Client: The target is a four-helix bundle protein from Gemmatimonadota, possibly just one domain of it: MGLRCLPMSSGLRDLRVWQEAVALAADVVRAVRPSIRRETKVVSDAIMTTALSVASHIADGFARPSAAEQRESYLAAKRALLRLESEMAVARQAELFPAGSFGDITARGGQVSRLLTGYLVYLDRQITERDGAGPSPTPSTPPNVTTRDSARVPA

My starting binder is a three-helix miniprotein: MSKYKNMSLEELKKELSKFMPEEFAKQLFEEAGMTLEDFIQMAKVTGNKEDAELLERIKAEEKKEQ

In silico complex, binder last:
């Protein structure tokens, strides 16, 4: 089995925030899979799905062409991390998994969250610098009106 | 790289402050906990080649002072 099975984006693989999100999802899957059974399945599936989505949102952001679109995806990744924390708290209170199952996962989730915050702060700066060039202060032009609706008939 | 090649650490940090106010740098390095390497990779991925070159030079000069 070769090390090079499928082509992958080299830029995405260099991203530490993506690397950490993939590792986070892998840690979650490893922590949850041994305890999947009928009574844990709903929570187990939710936790694993949410963990996967963190990495997916980061990859989606990397693929987007604009800072605003990238920002949207990284915000979605941060919201997925919060959801994951909530779902793990439910699992812990319901004692669905062995005690301490999520300890290392919580620390790695914090690292992913901090890196995402850094990206968001950087992207916000870039967006602000573009928009600072000259917003119009006057509301004289409705934003969604087309020129085809303008009257050409003289009064 | 060539723009920053012969600058001292103080000169490089002054160049950085021109586009990164102290509050912004605090948000990235102290509050977000990003390392200098994390910031370099972020600059490269977002296509900001000049930022990446400046930050790489700062990293190199800080290593000399360890």
């Amino acid at each position: 089995m070769g090390l090079r099975c499928l082509p992958m984006s080299s830029g995405l693989r260099d991203l530490r925030v993506w690397q950490e999100a993939v590792a986070l999802a892998a840690d979650v899957v490893r922590a949850v899979r041994p305890s999947i059974r009928r009574e844990t399945k709903v929570v187990s599936d939710a936790i694993m799905t949410t963990a996967l989505s963190v990495a997916s949102h980061i990859a989606d952001g990397f693929a987007r062409p604009s800072a605003a679109e990238q920002r949207e995806s990284y915000l979605a990744a941060k919201r997925a991390l919060l959801r994951l924390e909530s779902e793990m708290a439910v699992a812990r209170q319901a004692e669905l998994f062995p005690a301490g199952s999520f300890g290392d996962i919580t620390a790695r989730g914090g690292q992913v969250s901090r890196l995402l915050t850094g990206y968001l702060v950087y992207l916000d700066r870039q967006i602000t610098e573009r928009d600072g060039a000259g917003p119009s202060p006057t509301p004289s032009t409705p934003p969604n009106v087309t020129t085809r609706d303008s009257a050409r008939v003289p009064a | 790289m060539s723009k920053y090649k012969n600058m001292s650490l103080e000169e490089l940090k002054k160049e950085l402050s021109k586009f990164m106010p102290e509050e912004f740098a605090k948000q990235l390095f102290e509050e977000a906990g990003m390392t200098l390497e994390d910031f370099i990779q972020m600059a490269k991925v977002t296509g900001n080649k000049e930022d990446a070159e400046l930050l790489e030079r700062i990293k190199a000069e800080e290593k000399k002072e360890q």

Where does it sit?

Consultant: Mainly along the target helix bearing Gly118, Val121, Tyr122 and Arg125, reaching across to Arg16 and Phe62. All structures and binding effects here are computed estimates that only experiments could confirm.

Client: Residues I swap are the binder's; those they touch are the target's. Take tyrosine in place of Ala32, which grazes Arg114, Leu115 and Gly118. Does predicted binding drop?

Consultant: No, it climbs, making this the current lead. Tyrosine packs against Arg114, Thr117, Gly118 and Val121, probably covering surface that alanine is too small to reach.

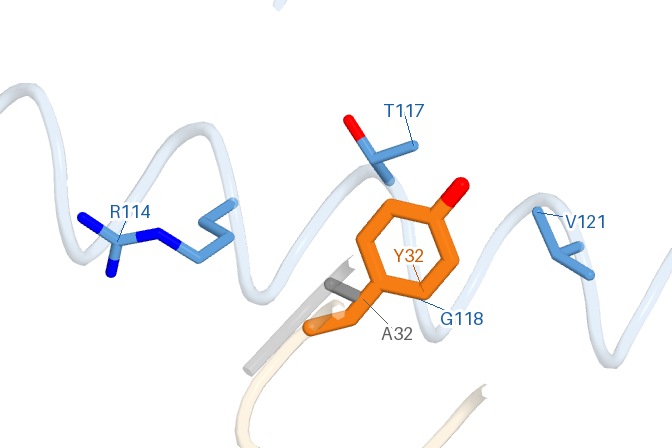
Tyrosine replacing Ala32 near Arg114, Thr117, Gly118 and Val121, with the old side chain gray, the new orange and the target blue. Throughout, dashed lines are the polar contacts of just the one model drawn; the text counts only contacts that most of the models share.

Client: Categorise this mutant: histidine in place of Leu28, glutamine for Glu31 and glutamate for Asp38. Leu28 contacts Gly118, Val121 and Tyr122; Glu31 brushes Arg114; Asp38 salt-bridges Arg16 and hydrogen-bonds Tyr119.

Consultant: Strongly affinity-reducing, by prediction. Histidine bonds to Gly118's backbone but loses Tyr122, glutamine makes no lasting contact, and glutamate keeps Arg16 but loses Tyr119. The blame can't be apportioned.

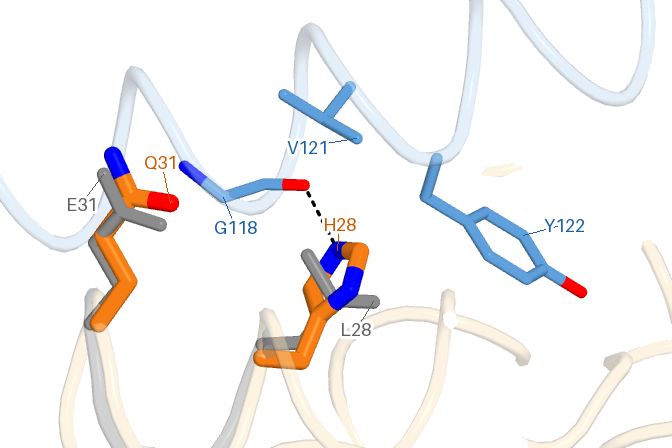
Histidine at 28 and glutamine at 31, with target Gly118, Val121 and Tyr122.

Client: Would valine in place of that same Leu28, alone, improve the current lead?

Consultant: No, a predicted setback. Valine touches only Val121, and seems too short to span the patch.

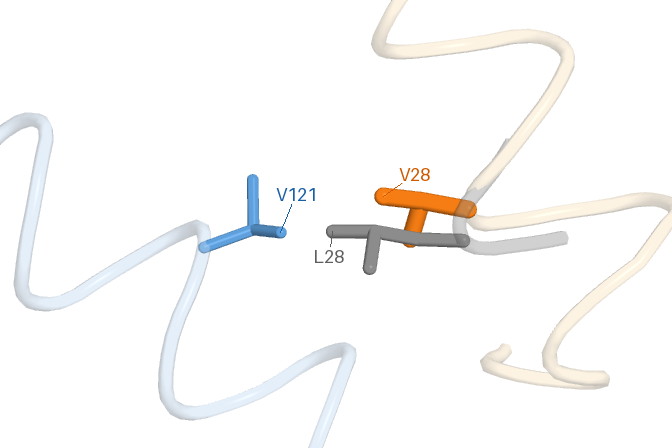
Valine at 28 by target Val121, with the old binder overlaid.

Client: Judge lysine in place of Gln41, which rests against Asp14. Does binding drop?

Consultant: Yes, in the model. Lysine bonds to Asp14's backbone without forming a salt bridge, so its charge may go unrewarded.

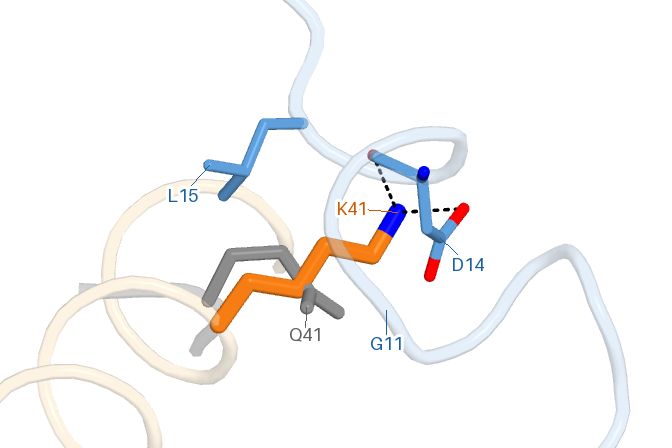
Lysine at 41 near target Gly11, Asp14 and Leu15.

Client: How would you class histidine in place of Met34, a loop residue lying against Leu115, Gly118 and Tyr119?

Consultant: Affinity-reducing, as computed. Histidine keeps those neighbours and bonds to Leu115's backbone, but this greasy spot probably prefers flexible, nonpolar methionine.

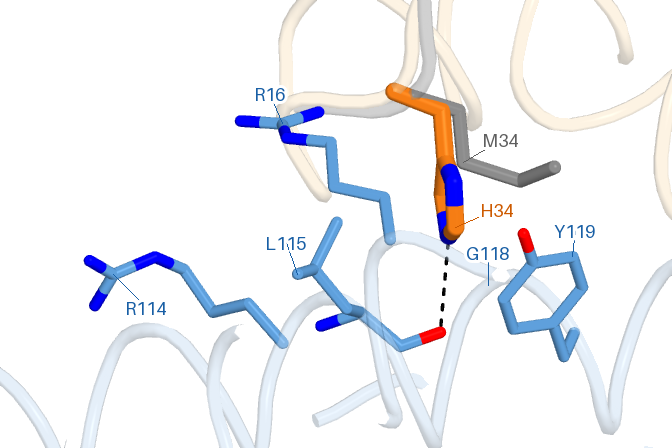
Histidine at 34 near target Leu115, Gly118 and Tyr119.

Client: Would leucine in place of Phe39, valine for Thr46 and glutamate for Ala60 improve things? Phe39 contacts Tyr122, Thr46 has a backbone hydrogen bond with Arg130, and Ala60 has no regular partner.

Consultant: Yes, a predicted improvement, and now the current lead. Leucine retains Tyr122 and glutamate stays clear. Valine keeps the Arg130 bond and adds packing on Leu123 and Gln126, which may help, though no swap is isolated.

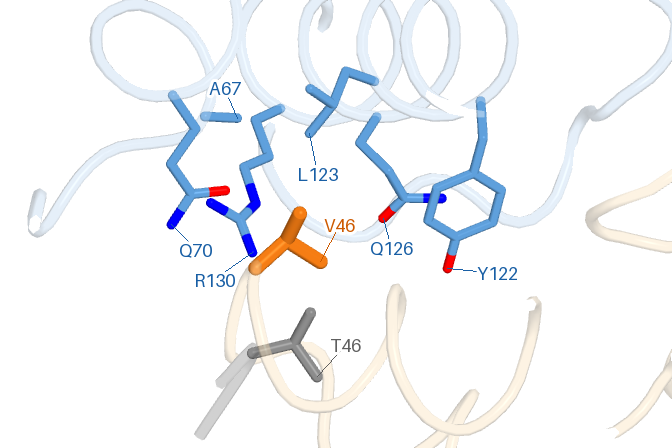
Valine at 46 near target Leu123, Gln126 and Arg130.

Client: Judge arginine in place of both Phe24 and Asp38, tyrosine for Gln27 and phenylalanine for Leu28. Phe24 touches Val121 and Arg125, Asp38 Arg16 and Tyr119, and Leu28 Gly118 and Val121; Gln27 is free. Does binding drop?

Consultant: Yes, predicted binding falls sharply, and no reliable pose emerges. The new arginines could be repelled by the target's Arg16 and Arg125, though that is inference.

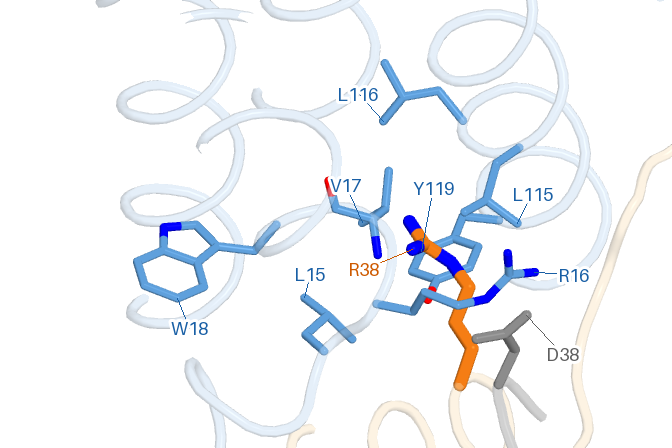
Arginine at 38, overlaid on the earlier pose, near target Arg16, Leu115 and Tyr119.

Client: Categorise leucine in place of Phe19, whose backbone bonds to Arg125, with phenylalanine for Met20, which touches Tyr122.

Consultant: Affinity-neutral, by prediction, so the current lead stays. The pose moves, and the backbone bond survives, needing no particular side chain. Phenylalanine meets Tyr122 and Arg125, perhaps offset by binder Pro21 losing Arg125.

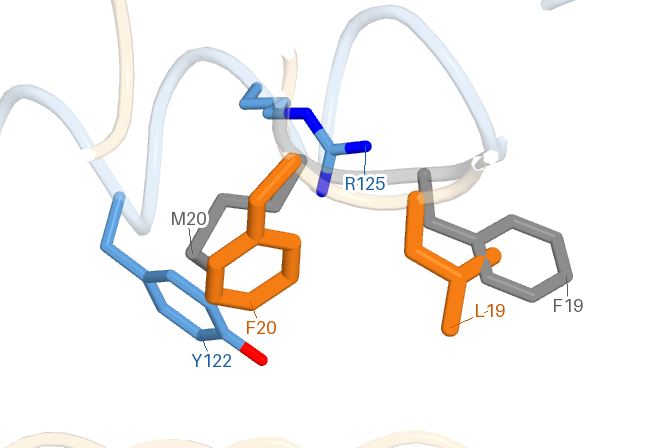
Leucine at 19 and phenylalanine at 20 by target Tyr122 and Arg125, with the old binder overlaid.

Client: Would tyrosine in place of both Gly33 and Met42, histidine for Asn48 and leucine for Asp51 help? Gly33's backbone bonds to Arg16; Met42 contacts Tyr119, Tyr122 and Leu123; Asn48 bonds to Gln126; Asp51 skims Tyr122 and Gln126.

Consultant: No, a large predicted setback. The tyrosines add Arg114 and Tyr74 respectively, histidine keeps Gln126, and leucine packs against Tyr122. But the binder shifts and loses contacts elsewhere, possibly from the extra bulk.

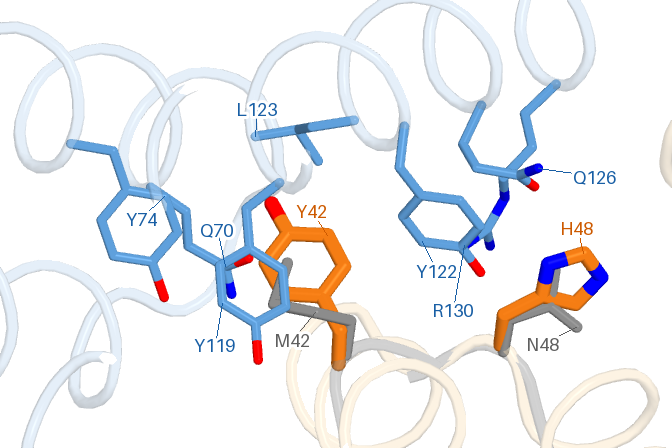
Tyrosine at 42 and histidine at 48 near target Tyr74, Tyr119, Tyr122 and Gln126.

Client: Judge valine alone in place of Asp38, the partner of Arg16 and Tyr119. Does binding drop?

Consultant: Yes, steeply in the prediction, leaving no trustworthy pose. Valine cannot salt-bridge Arg16, which suggests that pairing anchors the binder.

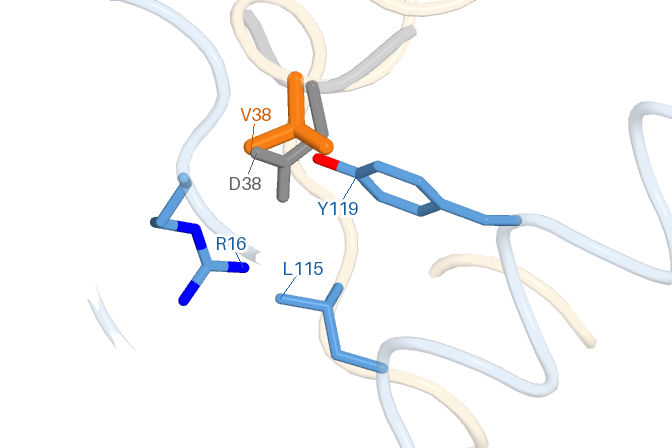
Valine at 38, overlaid on the earlier pose, near target Arg16, Leu115 and Tyr119.

Client: Categorise methionine in place of both Lys18 and Tyr32, with histidine for Gln41. Lys18 is free, Tyr32 covers Thr117, Gly118 and Val121, and Gln41 touches Asp14.

Consultant: Computed as strongly affinity-reducing. Position 18 stays free and histidine keeps Asp14, while Met32 misses Val121. Losing the broad ring is a plausible cause, though not isolated here.

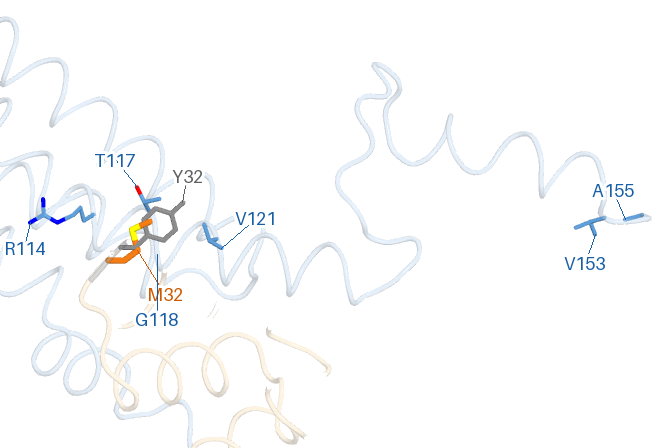
Methionine at 32 near target Thr117, Gly118 and Val121.

Client: Would glutamate in place of both Pro21 and Phe24 be an improvement? Both touch Arg125, and Phe24 also touches Val121.

Consultant: No, a lateral change by prediction. Glu21 lets go, while Glu24 keeps Val121 and salt-bridges Arg125, perhaps compensating for lost packing.

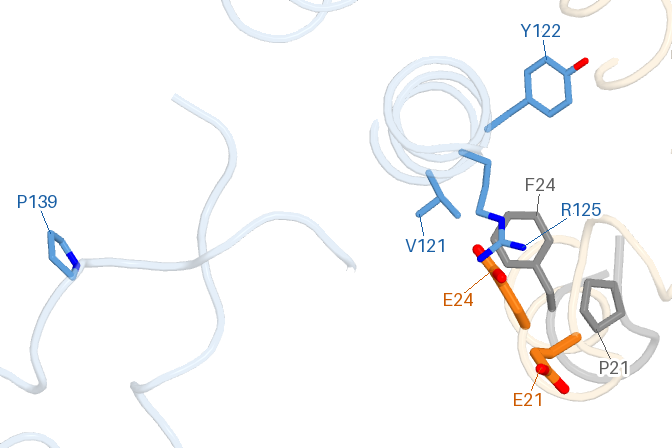
Glutamates at 21 and 24 near target Val121, Tyr122 and Arg125.

Client: Judge arginine in place of the free Lys18, methionine for Leu28, on Gly118 and Val121, and glutamine for Glu31, grazing Arg114. Does binding drop?

Consultant: Yes, it is expected to. Methionine adds Tyr122 and the other swaps change no contacts, while binder Asp38 loses Tyr119. Removing a negative charge near Arg114 might contribute.

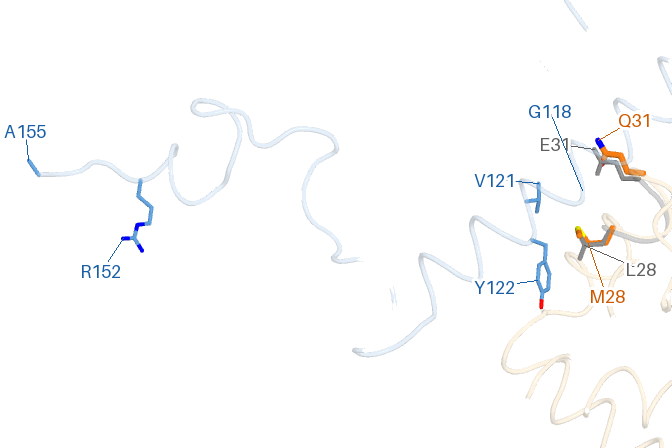
Methionine at 28 and glutamine at 31, with target Gly118, Val121 and Tyr122.

Client: Categorise phenylalanine in place of Pro21, which leans on Arg125, with glutamate for the unengaged Lys63.

Consultant: Predicted affinity-enhancing, so it becomes the current lead. Phenylalanine keeps Arg125 and glutamate stays clear. The pose shifts, bringing binder Phe24 onto Tyr122 but breaking backbone bonds to Arg125 and Arg130. The contacts don't clearly explain the gain.

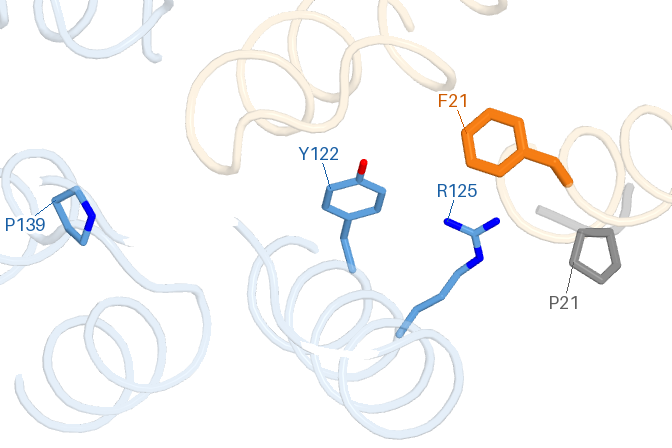
Phenylalanine at 21 near target Tyr122 and Arg125.

Client: Would glutamate in place of Lys5, which has no steady target contact, improve the current lead?

Consultant: No, a modelled setback. Glutamate makes no contact either, so the interface offers no explanation.

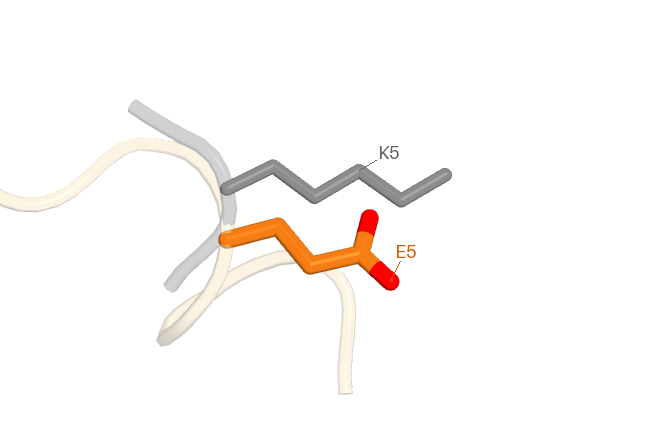
Glutamate at 5, with the old binder overlaid and no target residue nearby.

Client: Judge leucine in place of both Phe21 and Lys59, phenylalanine for Gln41 and asparagine for Val45. Phe21 touches Arg125, Gln41 Asp14, and Val45 Phe62; Lys59 is free. Does binding drop?

Consultant: No, predicted binding climbs, and these swaps are kept. Leu21 only grazes Arg125 and Leu59 is free. Phe41 spreads across Ser10, Asp14, Leu15 and Phe62, while Asn45 bonds to Phe62's backbone and, through its own backbone, to Gln70. This wider footprint probably helps, though the swaps share the credit.

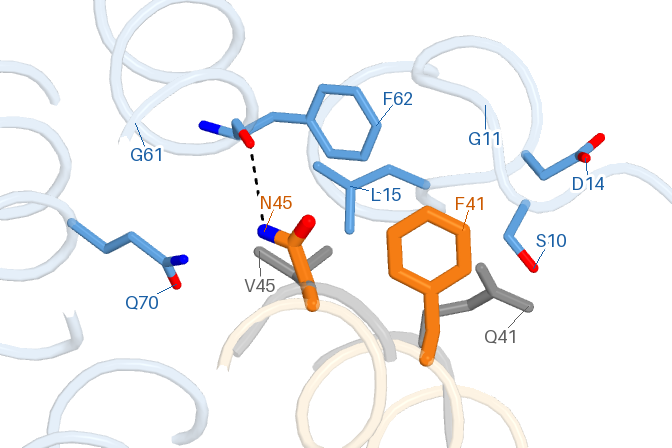
Phenylalanine at 41 and asparagine at 45 near target Asp14, Leu15, Phe62 and Gln70, with the old binder overlaid.

Client: Which design is best overall?

Consultant: That last mutant, predicted to bind far better than the start, with a confidently modelled interface. It carries Leu21, Tyr32, Leu39, Phe41, Asn45, Val46, Leu59, Glu60 and Glu63: MSKYKNMSLEELKKELSKFMLEEFAKQLFEEYGMTLEDLIFMAKNVGNKEDAELLERILEEEEKEQ

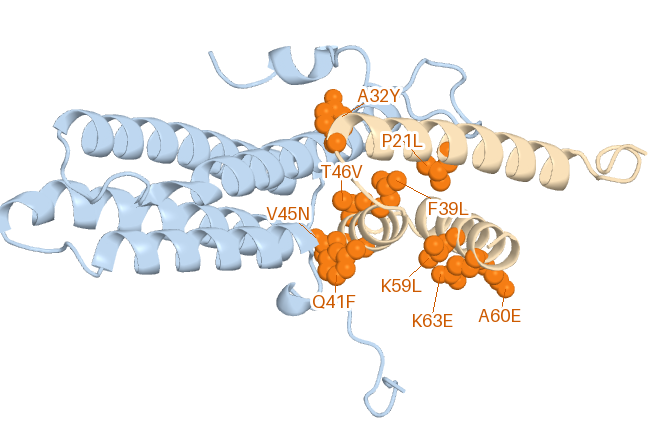
The final complex, with the target pale blue, the binder pale orange and changed side chains as orange spheres.

Client: So what does this target want?

Consultant: The predictions favor binder Asp38 paired with target Arg16, and nonpolar cover along the target helix from Arg114 to Leu123: a broad ring at binder position 32, leucine at 28 and methionine at 34. Binder Leu39 and Met42 pack on target Tyr122, while Asn48 and Asp51 hydrogen-bond target Gln126. Binder Phe41, Asn45 and Val46 extend the interface, though each is supported only in combination, and position 24 seems to accept a ring or an acid beside target Arg125.

The predictions argue against removing the acid at 38, shortening 28, or placing histidine at 34 or lysine at 41. A new hydrogen bond alone doesn't guarantee a better design.